Substitutions in a minibinder against an archaeal putative nickel-responsive regulator

The target is a putative nickel-responsive regulator from Archaea: MLYCCQKRKLLVTVLNDTERFSVSINRSLLKRFDEAIRERKYKNRSKAIRDLIREFLIEREWEKAEGEVMGALTLLYDHETGNIIQRLLTIQHERFRNIISTMHIHLDEHNCMEVIAIKGLPHEVKEIAYSLISCRGVKHGKLVMTSLGKEIT

The starting design is a 92-residue minibinder: GALRRLYRFLKAIGVDEREIRREIRKIRREAKSPRELLFLLRILAHKLSRDYPLVYRVLAREDGSRIFELYYTDKKGKKYHLRIRIPREKRR

The two are predicted to dock like this:
């Protein structure tokens, strides 16, 4: 008689420009997520999920930008590793027009921190950042997107 | 100018004068452009960081020039600062 009713639809509730939805998640994955967000002092899952969604959208907008964007790159490296200084400075010299600002700090015998502001088309900023991060002797590098707020209110 | 100020900075922080002269001569000989001057100054700062934990920064200016700065704090807490303007590349 009736078609099978086992299909479930995501419920959407609109409430003051807010929608509600539900998801199925592996129990152990969810427990790990809850523990992690508690350690970061999130009020609740909704806040954490909204922040994750915003980060995802920011990354997509940065990749789609038609004009020049800014990136901030932080590097941590050992200046005693091979010819790392020459490699890092050579890359920056070759991309001179794209390197807007740098600050270099000698932290201790084996740790230098450098902050590099890079301007260019999205692919240029990524190319420069990852060429620097991939140098032997770089312990850690993080590129942060800087001009993504125009499309997100 | 700028290289005279660099000489005085290096002498003030305790670099050996023969080494200072050698480095200054190298920069004068090899810096064929503003970009090369900046590259050589950054190389020198890294070389000196083995004995002098320097902080340096480079800032691009709206007129196309760059500012190169060195900061050093000795063991007694005395602070030293050098600022060099790197002129913009010329256009045709």

All structures here are computed, and every effect on binding is predicted from them rather than measured.

The first candidate is R50P, in the binder's third helix, where the arginine forms a salt bridge with the target's E80. Following this substitution, the binder is predicted to bind about as tightly as the starting design, which is retained. Proline gives up the salt bridge and rests against the target's H79. Either the ion pair is worth little, or the new contact makes up for it.

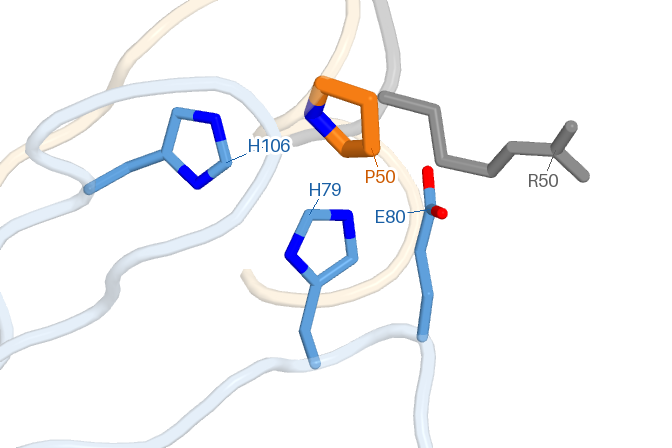
R50P near the target's H79, E80 and H106, with the old side chain in gray, the new one in orange and target residues in blue. Here and below, any dashes link polar atoms that lie close in one sampled model; only those that persist from model to model count as bonds in the text.

L59Q lies in the binder's first strand, where the leucine only grazes the target's I100 and S101. With glutamine here, the binder is expected to bind more tightly. The new amide forms a hydrogen bond with S101, so the gain probably comes from giving a polar target residue a partner that leucine cannot supply. This becomes the best design so far, and Q59 is carried forward.

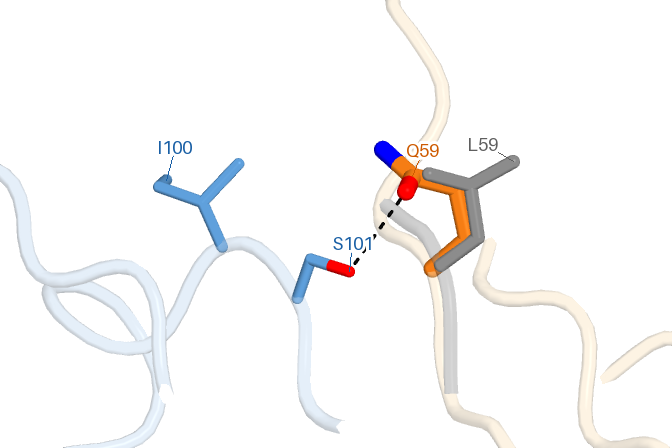
L59Q beside the target's I100 and S101.

Next door is A60L. The alanine pairs its backbone with that of the target's I100 and also lies against that residue. The modeled substitution appears to leave binding unaffected, and alanine stays. Leucine makes the same contacts, which suggests that its extra carbons find nothing useful to do.

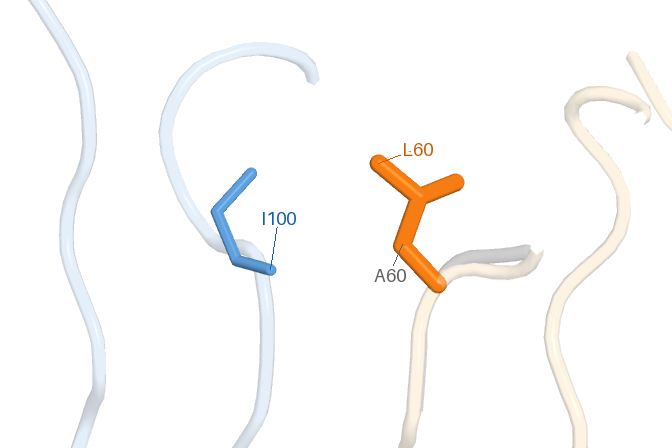
A60L with the target's I100.

H46T changes a histidine in the binder's third helix that sits against the target's I85 and H104. This candidate is flagged as probably binding more loosely than the best design so far, and is dropped. Threonine keeps the I85 contact but loses H104, although the binder's S49 picks up a hydrogen bond to that residue. Histidine's particular shape and polarity may suit this site in a way that a short, branched side chain cannot match.

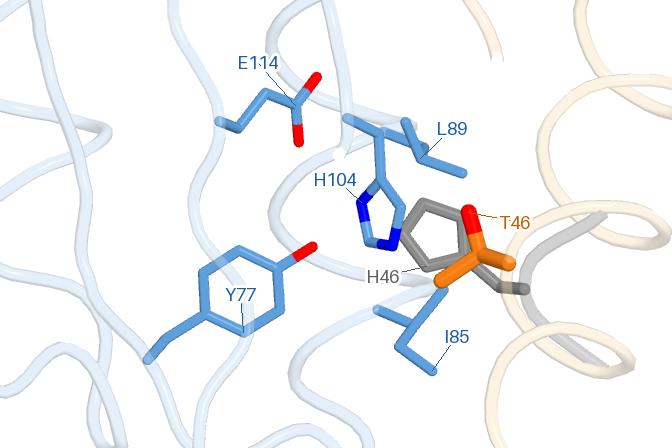
H46T among the target's Y77, I85, L89, H104 and E114.

Earlier in the same helix, E36Y replaces a glutamate that just brushes the target's H93. Following the change, predicted binding is about the same, so glutamate remains. The tyrosine ring also makes only glancing contact with H93, as one might expect at the edge of an interface.

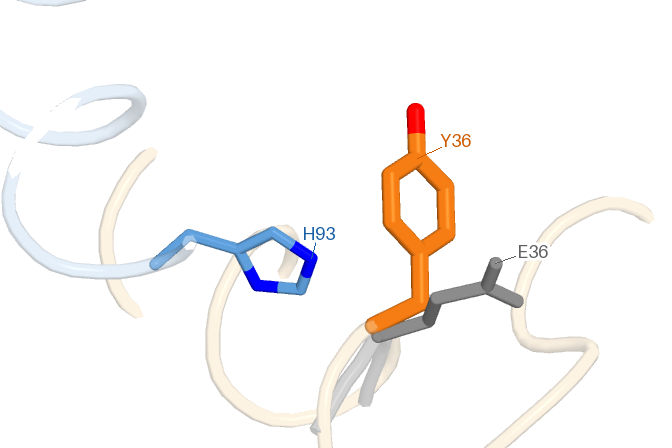
E36Y next to the target's H93.

V58F returns to the binder's first strand, where the valine's backbone forms hydrogen bonds with the target's S101 and the backbone of T102. With phenylalanine, the binder is expected to bind just as tightly, and the substitution is not kept. The hydrogen bonds persist, and the ring lies over the target's I99, S101 and T102. The binder's R35 and H46 also gain contact with the target's H93 and L89, respectively. The contacts do not explain why all this added packing brings no benefit.

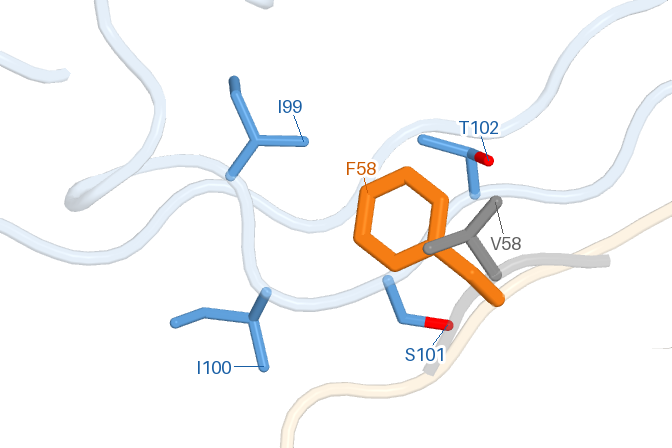
V58F along the target's I99, I100, S101 and T102.

H46Y puts a larger ring in place of the binder histidine that touches the target's I85 and H104. In the model, this appears to impair binding, so histidine is retained. Tyrosine holds on to I85 but not H104, and a new hydrogen bond from the binder's R42 to the target's T102 does not rescue it. Since a smaller and a larger residue both fall short, the site seems to ask for something more specific than bulk.

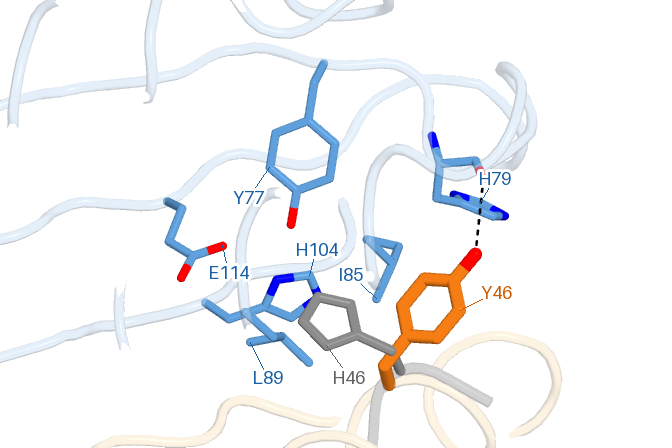
H46Y with the target's Y77, H79, I85, L89, H104 and E114.

A60F introduces an aromatic ring where the binder's alanine meets the target's I100 through backbone pairing and packing. The prediction flags it as probably looser than the best design so far, and it is set aside. Phenylalanine keeps the pairing and touches the target's Q92, F96, I99, I100 and S101. However, the binder's Q59 loses its hydrogen bond to S101, and its R66 loses those to the backbone of F96 and I99. The ring likely makes room for itself at the expense of polar contacts that alanine and leucine leave intact.

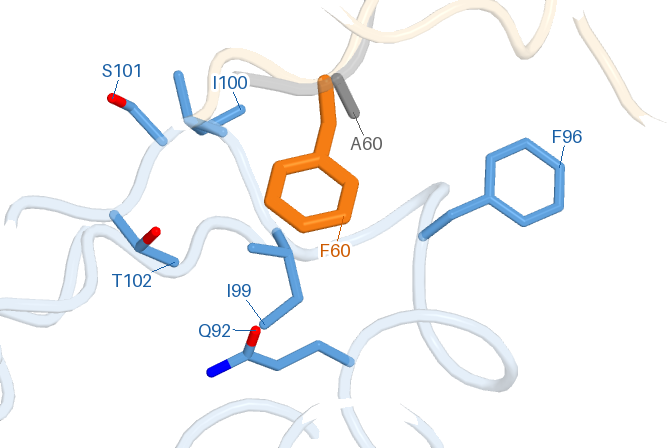
A60F, with the old binder laid onto the new pose, among the target's Q92, F96 and I99 to T102.

E36V puts a small hydrophobic residue where the binder's glutamate skims the target's H93. Following this substitution, the binder is predicted to hold the target about as tightly as before, and valine is not adopted. It engages H93 no more than glutamate does, so the negative charge here seems dispensable.

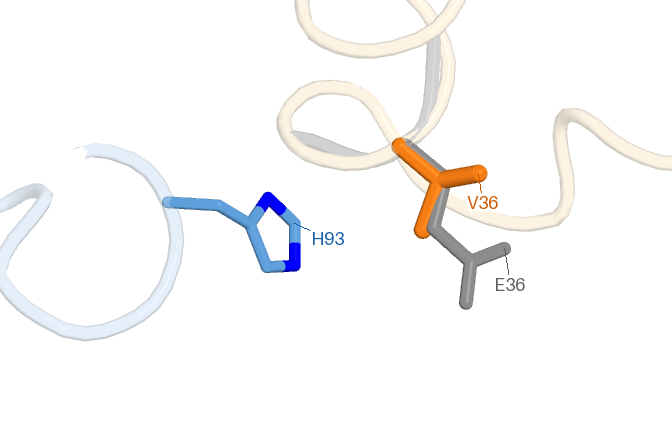
E36V beside the target's H93.

R50S shortens the binder side chain that forms the salt bridge to the target's E80. With serine, binding is expected to be about as tight, and arginine stays. Serine has no consistent contact with the target, while the binder's P53, in the following loop, settles against the target's H106. Taken with the proline result, this suggests that the salt bridge contributes little, as is common for ion pairs that compete with water.

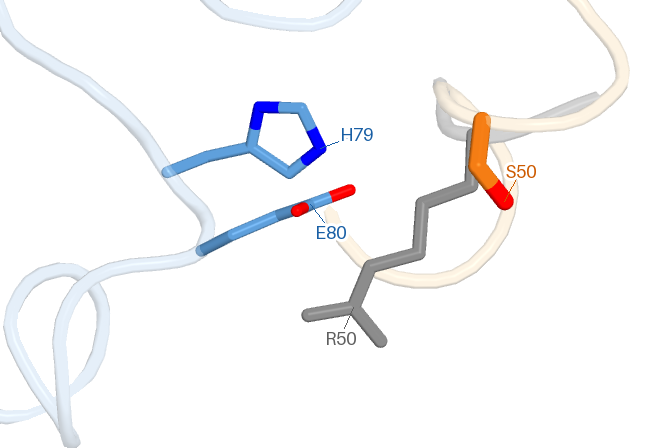
R50S near the target's H79 and E80.

I43E brings a charge into the binder's third helix, where isoleucine leans on the target's L89. As modeled, it appears to make no real difference to binding, and it is not carried forward. Glutamate still lies against L89, which the binder's H46 now touches too. Its methylene groups may stand in for isoleucine while the carboxylate stays in solvent.

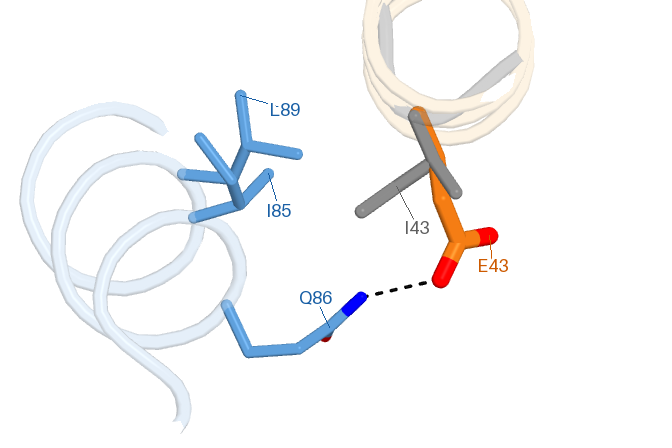
I43E facing the target's I85, Q86 and L89.

E36D keeps the charge but shortens the binder side chain that lightly touches the target's H93. In predicted binding it is probably indistinguishable from the best design so far, which stands. Aspartate does form a hydrogen bond with H93, and the binder's R35 comes to rest on the same histidine. Such peripheral contacts may do little more than replace interactions with water.

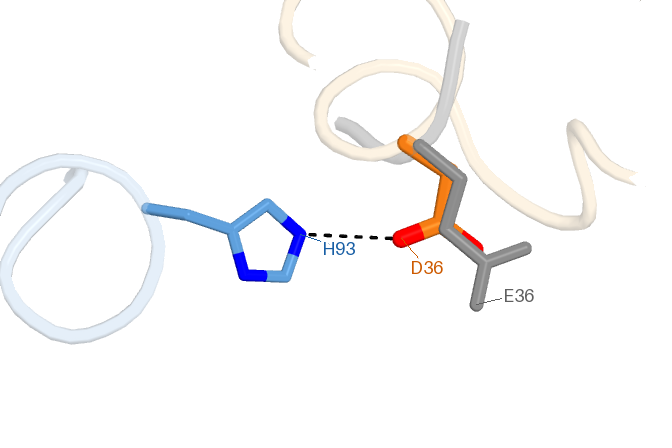
E36D with the target's H93.

F39S removes a ring from the binder's third helix that lies across the target's L89 and H93. Following this substitution, the binder is predicted to bind less tightly, so phenylalanine is kept. Serine scarcely reaches either residue, and a new contact between the binder's R35 and the target's H93 does not compensate. This face of the target helix probably needs a large nonpolar side chain to cover it.

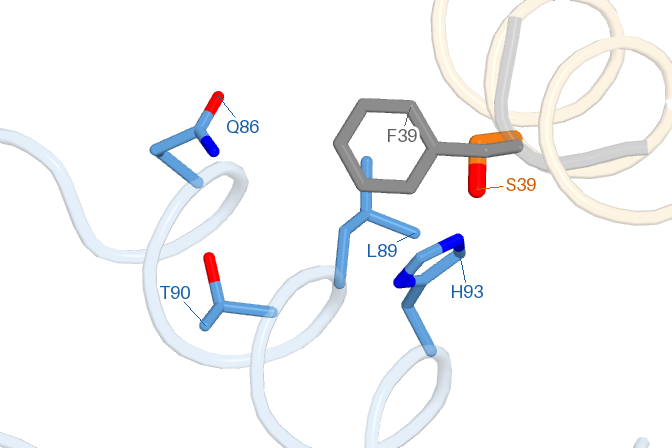
F39S opposite the target's Q86, L89, T90 and H93.

H46F places a purely hydrocarbon ring where the binder's histidine meets the target's I85 and H104. With phenylalanine, the binder is expected to bind less tightly, and the candidate is dropped. The ring keeps both contacts and adds the target's Y77 and L89, so lost packing cannot be the general explanation at this position. What threonine, tyrosine and phenylalanine all lack is the compact imidazole, whose nitrogens may suit the nearby H104 and E114 of the target.

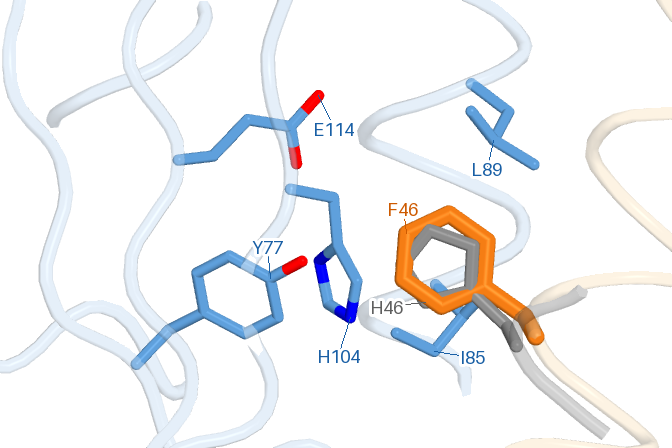
H46F among the target's Y77, I85, L89, H104 and E114.

Y56V is in the binder's first strand, where tyrosine pairs backbone to backbone with the target's H104 and also rests against it. The modeled substitution appears to enhance binding greatly, and it is kept. Valine preserves both interactions, and the differences turn up elsewhere. The binder's F39 now reaches the target's T90, and the binder's R42 gains packing and a hydrogen bond with the target's T102, while the binder's S49 loses touch with the target's H106. Valine favors strand geometry, and its smaller size may let the neighboring helix seat better on the target.

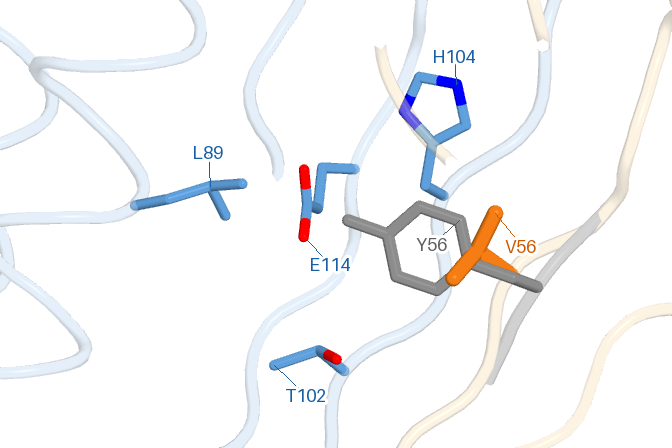
Y56V with the target's L89, T102, H104 and E114.

The best design overall combines L59Q and Y56V. It is predicted to bind far better than the starting design, and its interface is modeled with confidence.

Its sequence is: GALRRLYRFLKAIGVDEREIRREIRKIRREAKSPRELLFLLRILAHKLSRDYPLVVRVQAREDGSRIFELYYTDKKGKKYHLRIRIPREKRR

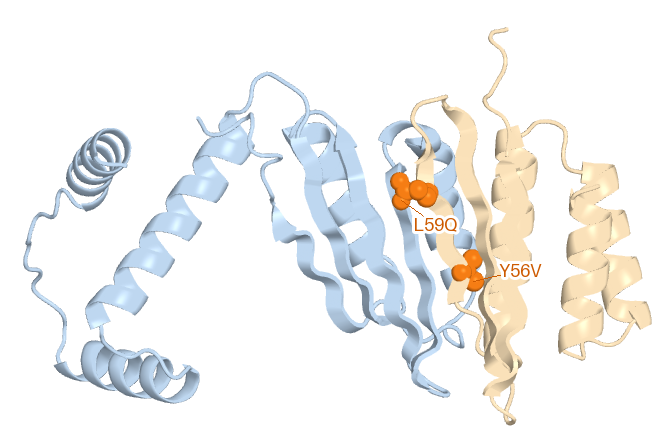
The final complex, with the target in pale blue, the binder in pale orange and the side chains introduced by Y56V and L59Q as orange spheres.

The predictions favor a binder that pairs a strand with the target's I100 to H104 and lays a helix against the target's I85 to F96. Binder positions 56, 58 and 60 supply the backbone pairing, and small side chains suffice there: valine does much better than tyrosine at 56, while phenylalanine adds nothing at 58 and is unfavorable at 60. Position 59 prefers glutamine, a hydrogen-bonding partner for the target's S101. The hydrogen bonds from the binder's R66 to the backbone of the target's F96 and I99 also look worth protecting.

On the binder's helix, the predictions favor a large hydrophobic residue at 39 and histidine at 46, which in the final model forms hydrogen bonds with the target's H104 and E114. Serine at 39 and threonine, tyrosine or phenylalanine at 46 are best avoided. The binder's R42 engages the target's L89, Q92, T102 and E114, although no substitution tests its importance, and binder positions 36, 43 and 50 tolerate everything tried. Added contact alone is a poor guide to predicted binding on this target, especially when a bulky ring displaces hydrogen bonds.